Designing a nanobody against FKBP1B

A phenylalanine set in a helix forms the floor of an aromatic pocket in the peptidyl-prolyl cis-trans isomerase FKBP1B, the target of this 116-residue nanobody. Every structure and binding effect described here comes from computation, and none has been measured.

Target sequence: MGVEIETISPGDGRTFPKKGQICVVHYTGMLQNGKKFDSSRDRNKPFKFRIGKQEVIKGFEEGTAQMSLGQRAKLTCTPDVAYGATGHPGVIPPNATLIFDVELLSLE

Starting nanobody: QLQLVESGGGLVQAGGSMRLSCAASGTISGYIMGWHRQAPGKQRELVAKIYDGSTYYDDSVKGRFTISRDNTKNTVYLQMNSLKVEDTAVYYCAATDLLRPFLKYWGQGTQVTVSS

This is the structural model for those sequences.
Amino acid sequence: MGVEIETISPGDGRTFPKKGQICVVHYTGMLQNGKKFDSSRDRNKPFKFRIGKQEVIKGFEEGTAQMSLGQRAKLTCTPDVAYGATGHPGVIPPNATLIFDVELLSLE
Amino acid sequence: QLQLVESGGGLVQAGGSMRLSCAASGTISGYIMGWHRQAPGKQRELVAKIYDGSTYYDDSVKGRFTISRDNTKNTVYLQMNSLKVEDTAVYYCAATDLLRPFLKYWGQGTQVTVSS
């Protein structure tokens, strides 16, 4: 498990994403030095993805799956659950640990 | 689903210039936008990409090609200067959501032919 979760604001503690549901989130992605590389909040548009289908990077999926409805949390994703040794040239460096501030807004 | 349409390709003499455009059906904010090319008999290769003002260029085009974007028009451009015969290819616009690295949206391509 390459994702570490720290609660910023609690959720309901009982409603968790189930495989096949659509998670509706806001997130801000940062490098370990605090540099933001992406944010759904800056676009003023929640991000949707279907959980359990490997649609998104592994750490984001595994971390979100452990969040309850309404929770806001800091996800720390080591490279093995993010972009690995390759990174994403010009955006994510090789071997980068990523930090996501994620809020689980709804499940559909 | 984001749809991408390239334009601006054609025939140009070596040493010349050409500007490609890629119009998107929706907002391109939040996507990594890029240009790829495929020469006959070769695999598609990355030429340039742009994300939030940061750019990346393949070594073969550095100093000759410039990628840019206009978020208000949802359009990405590739300015190609000092064109060489080896730049001849079909050029494809691409968009990748950062969190969805395995899903890429592609245009249909525009032919660029550089004659000597």

Residues are numbered sequentially along each chain, with no antibody scheme. That phenylalanine is the target's Phe60, and Tyr27, Phe37, Phe47 and Phe100 line the site from the strands. Target loops supply Glu55, Ile57, Tyr83 and the stretch from His88 to Ile92. The starting binder reaches into the site with CDR3, while CDR1 and CDR2 meet the His88 loop. Each mutant is made from the running best and compared with it.

The first edit, Leu98Trp, replaces a CDR3 leucine that rests against target Phe37, Asp38, Tyr83, His88, Val91 and Ile92, with its backbone hydrogen-bonded to Tyr83. The mutant is predicted to be the weaker binder, and the starting design stands. The mutant has no reliable pose, so one can only infer that the indole is too bulky for this space.

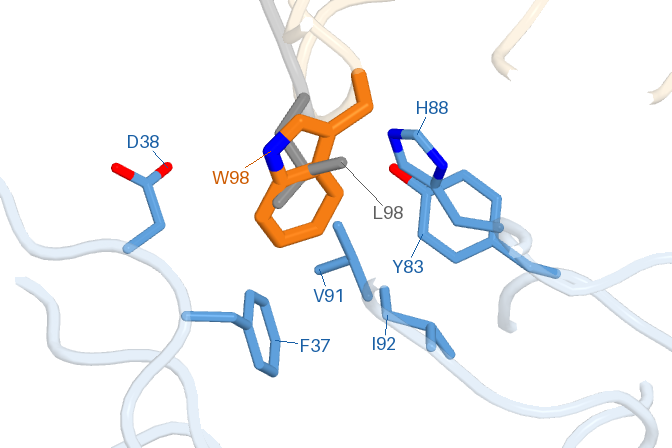
Leu98Trp, with the old side chain in gray, the new one in orange, and target residues including Phe37, Tyr83 and His88 in blue. In every panel, a dashed line is a polar contact in that particular model; the text counts only contacts that most of the models share.

Asp97Ile changes a CDR3 aspartate lying close to the target's Asp38. If you make this edit, predicted binding goes up, and the mutant becomes the running best. Ile97 only grazes target Phe47, so the gain probably owes more to relieving repulsion between negative charges than to new packing.

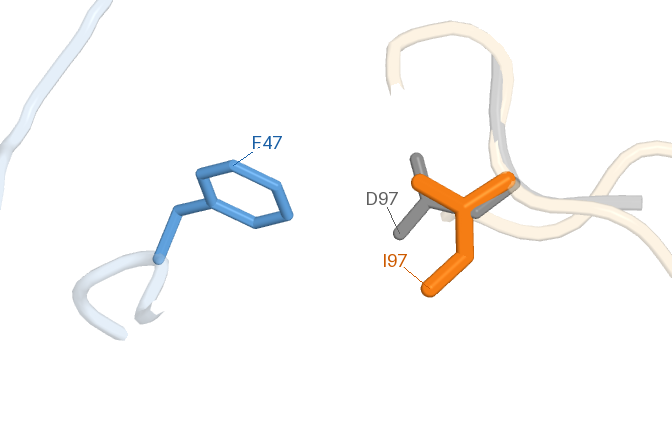
Asp97Ile beside target Phe47.

Arg100Asn shortens a CDR3 side chain that lies against target Phe47 and hydrogen-bonds to the backbone of Lys48. Taken alone, this mutant is expected to bind less tightly than the running best, and it is dropped. Asn100 instead touches target Glu55 and bonds to its backbone, apparently a poor exchange for the arginine's reach and positive charge.

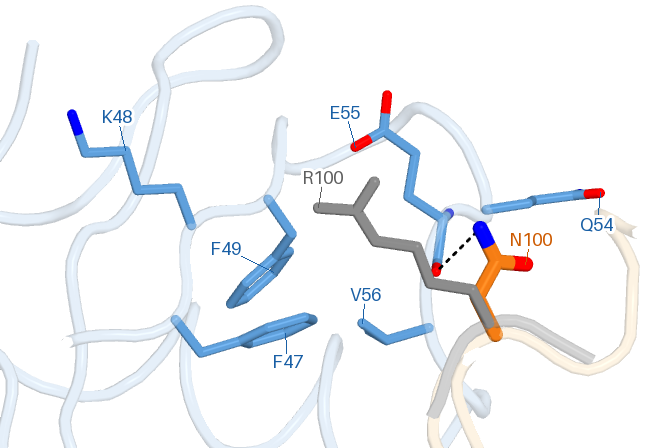
Arg100Asn with target Phe47, Lys48 and Glu55.

Phe102Val alters a CDR3 residue that just brushes target Gln54. The mutant is modelled as neither stronger nor weaker, and Phe102 stays. Val102 makes no lasting target contact, and binder Pro101 loses its packing against target Tyr83. The phenyl ring seems to contribute little to this interface.

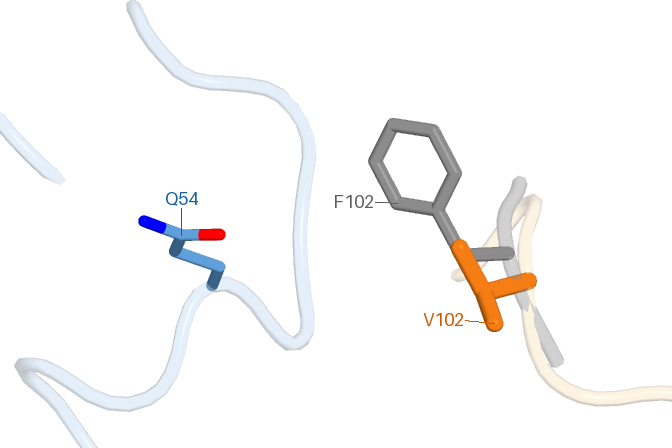
Phe102Val near target Gln54.

Leu98Lys puts a charge in place of the leucine nestled among target Phe37, Tyr83, Val91 and Ile92, next to Asp38. With this edit, computed binding falls sharply, so the leucine is retained. No dependable pose emerges. Burying an amine among these largely nonpolar groups probably costs more than the nearby aspartate could repay.

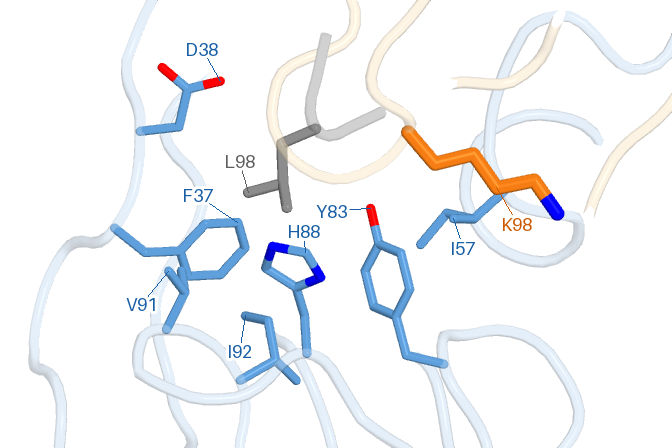
Leu98Lys among target Phe37, Asp38, Tyr83 and Ile92.

Leu99Asp changes the neighboring CDR3 leucine, which sits in the pocket against target Tyr27, Phe47, Ile57, Phe60 and Phe100 and shares a main-chain hydrogen bond with Ile57. On its own, the mutant is predicted to bind far less tightly than the running best, and it is set aside. Its position on the target is uncertain. A carboxylate would have to shed its water to enter this aromatic cavity, and it likely finds nothing there to compensate.

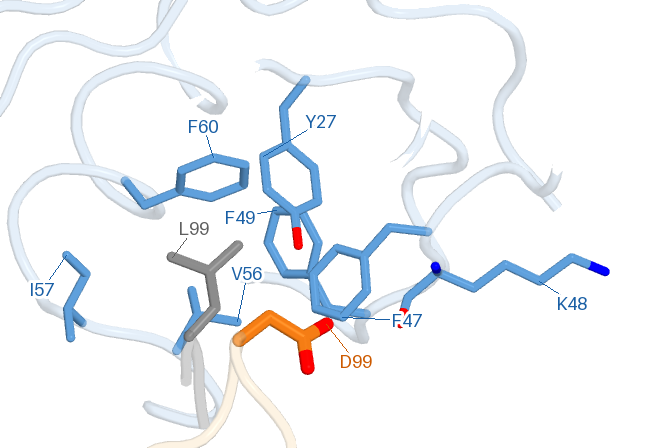
Leu99Asp, laid onto the earlier design's pose, with target Tyr27, Phe47, Ile57 and Phe60.

Gly30Asn adds a side chain in CDR1, where the glycine scarcely reaches target Arg43. The mutant comes out in the predictions as neither the stronger nor the weaker binder, and it is not kept. Asn30 does lie against Arg43, but such a peripheral contact seems to be worth little.

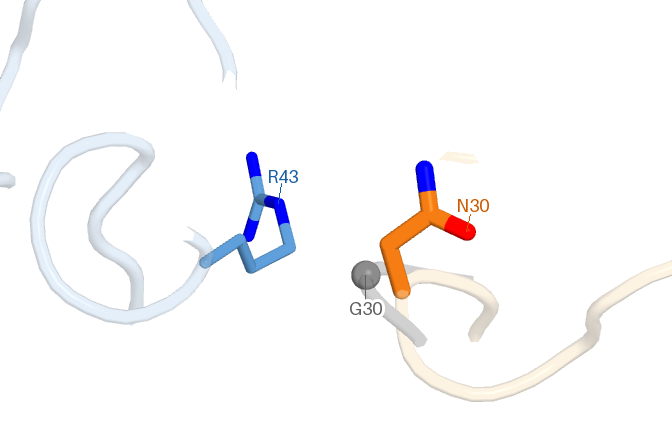
Gly30Asn next to target Arg43.

Leu98Met offers an unbranched nonpolar side chain where the leucine meets target Phe37, Asp38, Tyr83, His88, Val91 and Ile92. If you make this edit, modelled binding stays about where it is, and Leu98 remains. Met98 keeps the backbone bond to Tyr83 and all of those neighbors except Ile92. A flexible, greasy chain of roughly leucine's size appears to suit a space that tryptophan and lysine do not.

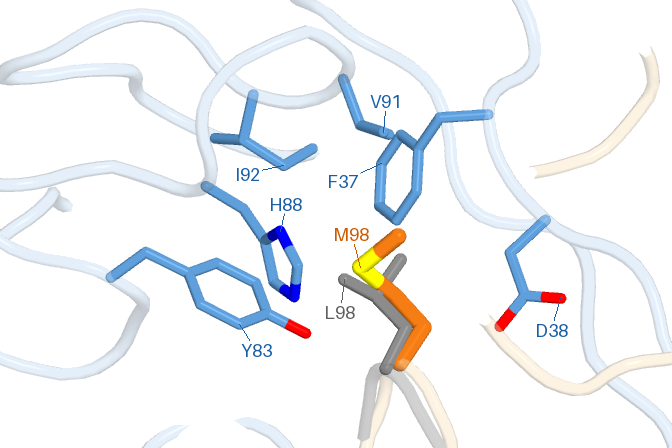
Leu98Met with target Phe37, Tyr83, His88, Val91 and Ile92.

Leu99Tyr brings an aromatic ring to the position where leucine contacts target Tyr27, Phe47, Ile57, Phe60 and Phe100. Taken alone, this mutant is expected to bind much less tightly than the running best, which is unchanged. No trustworthy arrangement of the complex is found. An aromatic lining need not welcome another ring: tyrosine may be too long and rigid here, and its hydroxyl would need a partner.

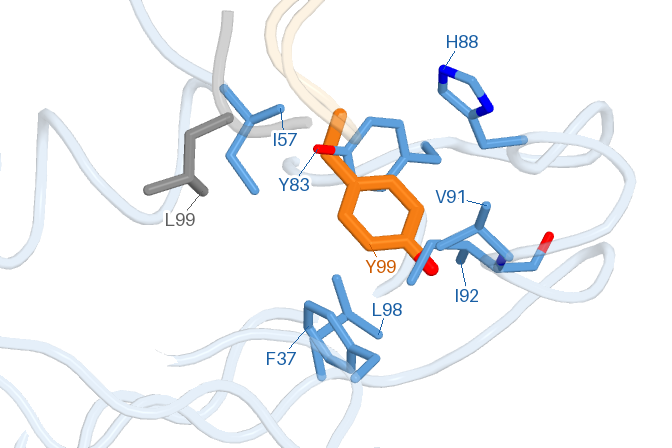
Leu99Tyr, placed on the earlier design's pose, with target Phe37, Ile57, Tyr83 and His88.

Pro101Tyr replaces a CDR3 proline that leans on target Ile57 and Tyr83. The mutant is computed to be the weaker binder and is not carried forward. Tyr101 forms a main-chain hydrogen bond with target Glu55, and binder Leu99 picks up target Val56, but the proline's own contacts are gone. Those contacts, and perhaps the stiffness that proline lends the loop, seem to matter more than the additions.

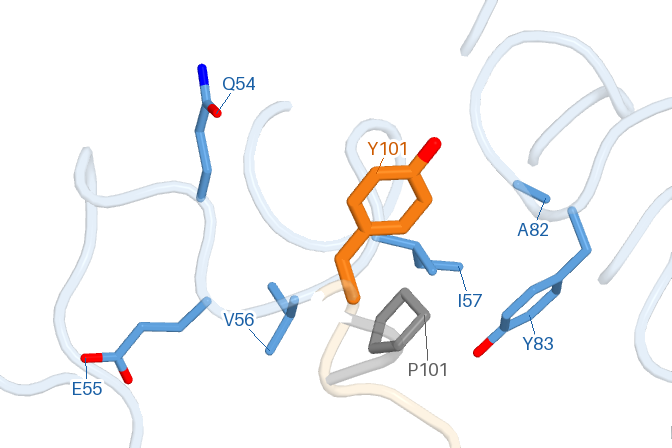
Pro101Tyr with target Glu55, Val56, Ile57 and Tyr83.

Leu99Val shortens the leucine that reaches target Phe60 and Phe100 while keeping it nonpolar. Make this edit and predicted binding drops steeply, so Leu99 stays. The mutant cannot be placed with any assurance. Being hydrophobic is evidently not enough at this position: valine branches close to the backbone and probably leaves the bottom of the pocket empty.

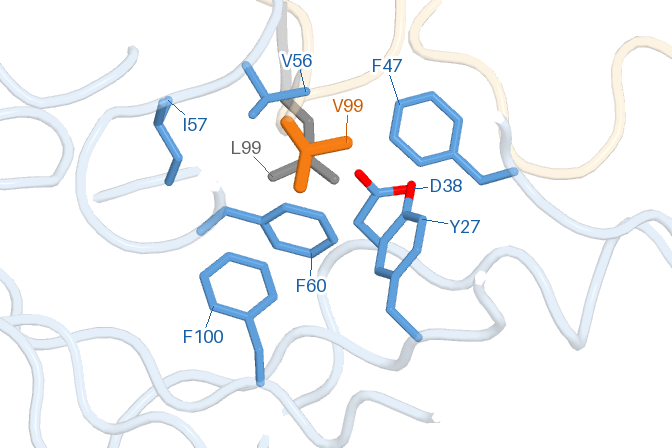
Leu99Val with target Tyr27, Phe47, Ile57, Phe60 and Phe100.

Ile32Gln puts an amide in CDR1, where the isoleucine lies against target His88. By itself, the edit gives a mutant expected to bind far less tightly than the running best, and it is discarded. There is no reliable pose to inspect. The size of the loss suggests that this modest nonpolar contact helps seat the His88 loop, or that the isoleucine supports the binder's own loops.

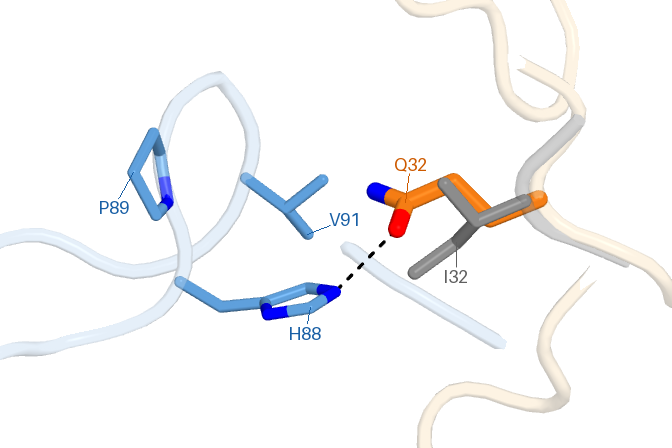
Ile32Gln near target His88, Pro89 and Val91.

Ile32Asn tries a shorter amide in place of the same isoleucine beside target His88. This mutant is modelled as the weaker binder, though by less than the glutamine version, and Ile32 is kept. Asn32 hydrogen-bonds to His88, while binder Leu98 loses its packing with target Phe37, Tyr83 and Ile92. Ile32 may therefore help hold Leu98 in place, a service that the new hydrogen bond does not replace.

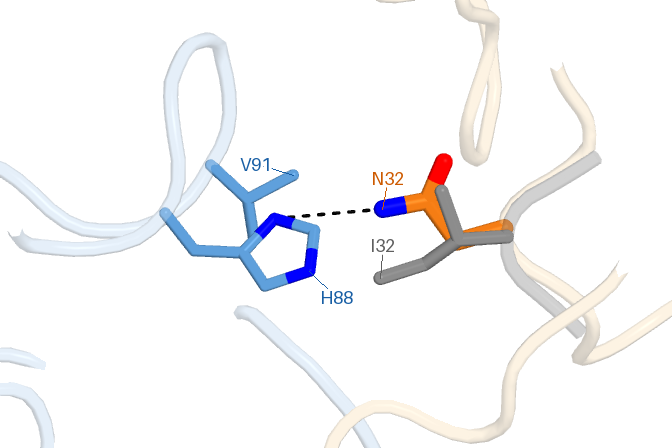
Ile32Asn beside target His88 and Val91.

Lys49Arg swaps one positive side chain for another in CDR2. The lysine touches target His88 and Pro89, and it hydrogen-bonds to His88 and to the backbone of Pro89. If you make this edit, computed binding goes down, and the lysine stays. Arg49 preserves the hydrogen bonds and the packing with His88 but no longer rests on Pro89. The broad guanidinium group probably fits this loop less snugly.

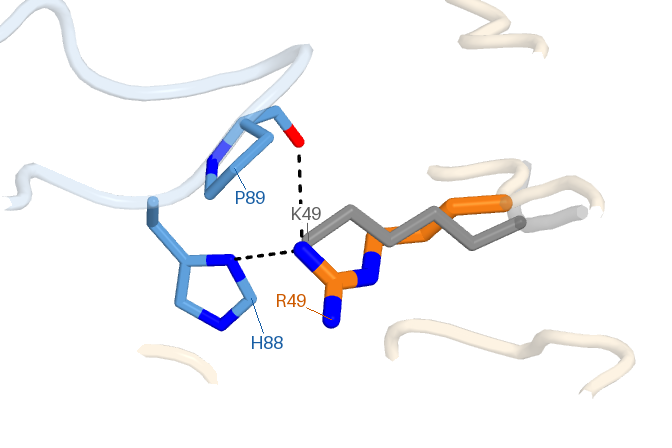
Lys49Arg with target His88 and Pro89.

Thr96Val exchanges a hydroxyl for a methyl group on a CDR3 residue that only skims target His88. Taken alone, the mutant is predicted to bind more tightly, and it becomes the running best, carrying Val96 along with Ile97. The valine skims His88 just as lightly, so the contacts do not explain the gain. One possibility is that a nonpolar group of the same shape steadies the base of the loop.

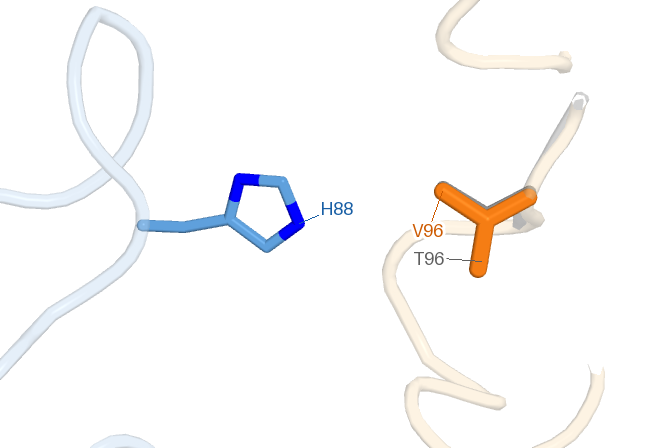
Thr96Val near target His88.

Leu99Met puts a longer, more flexible chain where the leucine fills the pocket and bonds through its backbone to target Ile57. The mutant is the weaker binder in the predictions and is not adopted. Met99 still reaches target Tyr27, Phe47, Phe60 and Phe100, and binder Leu98 gains a contact with target Asp38, but both the packing and the hydrogen bond with Ile57 disappear. Leucine's fork seems to fill the cavity while leaving the main chain placed to make that bond.

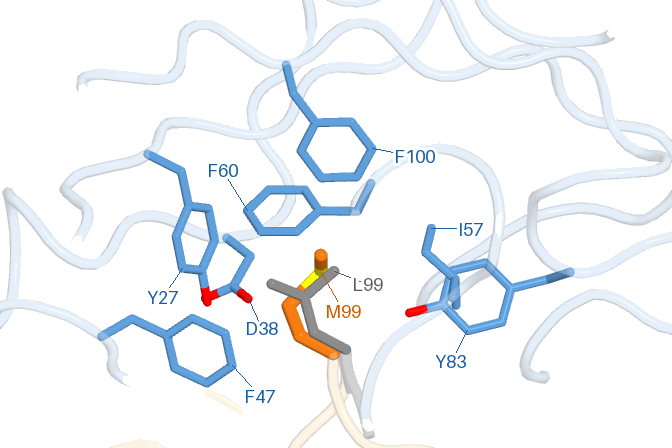
Leu99Met with target Tyr27, Phe47, Ile57, Phe60 and Phe100.

Leu99Tyr comes up again, now in the binder that carries Val96, where the leucine has the same contacts with target Tyr27, Phe47, Ile57, Phe60 and Phe100. With this edit, modelled binding falls a long way, and the running best holds. Once more the complex has no dependable pose. The edit at position 96 apparently does nothing to make room for a ring.

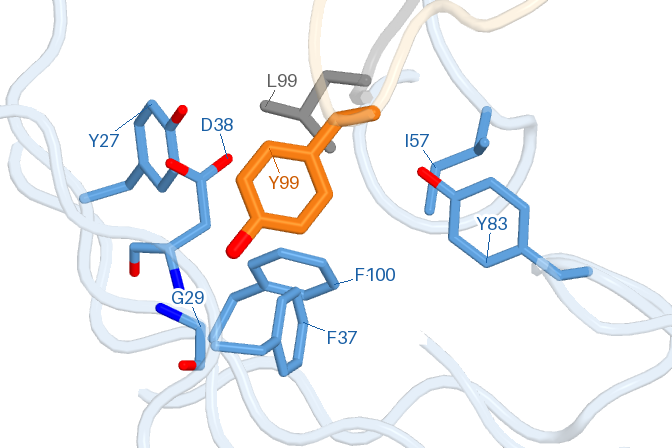
Leu99Tyr, overlaid on the earlier design's pose, with target Tyr27, Phe37, Ile57 and Phe100.

Tyr51Leu replaces a CDR2 tyrosine that lies against target Val91 and hydrogen-bonds to Asp38 and the backbone of Phe37. On its own, this mutant is expected to bind more tightly than the running best, and it takes over. Leu51 only grazes Phe37 and Val91. Elsewhere, binder Ile97 now packs against target Phe47, and binder Asp52 comes near the like charge of target Asp38. The contacts offer only a partial explanation: the smaller residue may let CDR3 settle more closely, and the lost hydrogen bonds may have been worth little more than bonds to water.

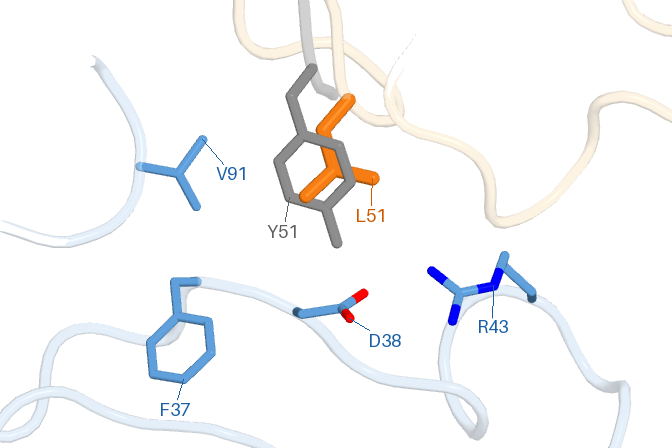
Tyr51Leu with target Phe37, Asp38, Arg43 and Val91.

The best design overall carries Tyr51Leu, Thr96Val and Asp97Ile. It is predicted to bind far better than the starting nanobody, although confidence in its modelled interface is only moderate.

Final nanobody: QLQLVESGGGLVQAGGSMRLSCAASGTISGYIMGWHRQAPGKQRELVAKILDGSTYYDDSVKGRFTISRDNTKNTVYLQMNSLKVEDTAVYYCAAVILLRPFLKYWGQGTQVTVSS

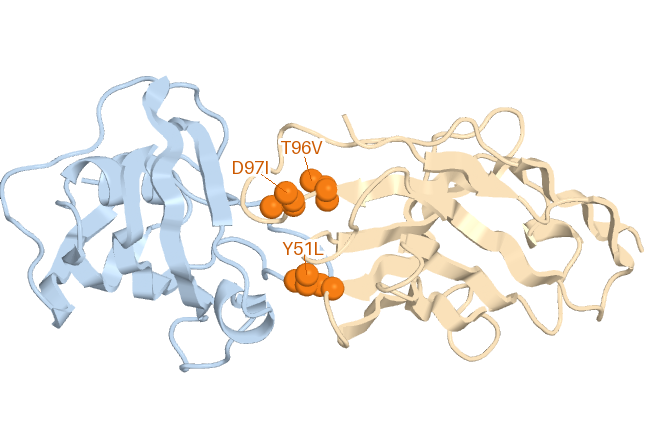
The whole final complex, with the target in pale blue, the binder in pale orange, and the side chains that differ from the start as orange spheres.

The predictions favor a binder that brings two adjacent, medium-sized nonpolar side chains to this target. Position 99 is the most demanding, with leucine filling the pocket over target Phe60 and bonding through its backbone to Ile57. Methionine does worse there, and valine, tyrosine and aspartate do far worse. Position 98 accepts leucine or methionine, with a backbone bond to target Tyr83, but disfavors tryptophan's bulk and especially lysine's charge.

Around that core, the predictions favor binder Arg100 reaching target Phe47, Lys48 and Glu55, binder Pro101 against target Ile57 and Tyr83, and binder Ile32 and Lys49 on the target's His88 loop. Binder Tyr56 also rests on that loop but is untested, while the edits at positions 30 and 102 make little difference. The computed gains all come from aliphatic residues at the edge of the core, at positions 51, 96 and 97. The things to avoid are trading nonpolar packing for a new hydrogen bond and placing an acid at position 97, near target Asp38. Binder Asp52 now lies close to that same aspartate, and whether replacing it would improve predicted binding remains open.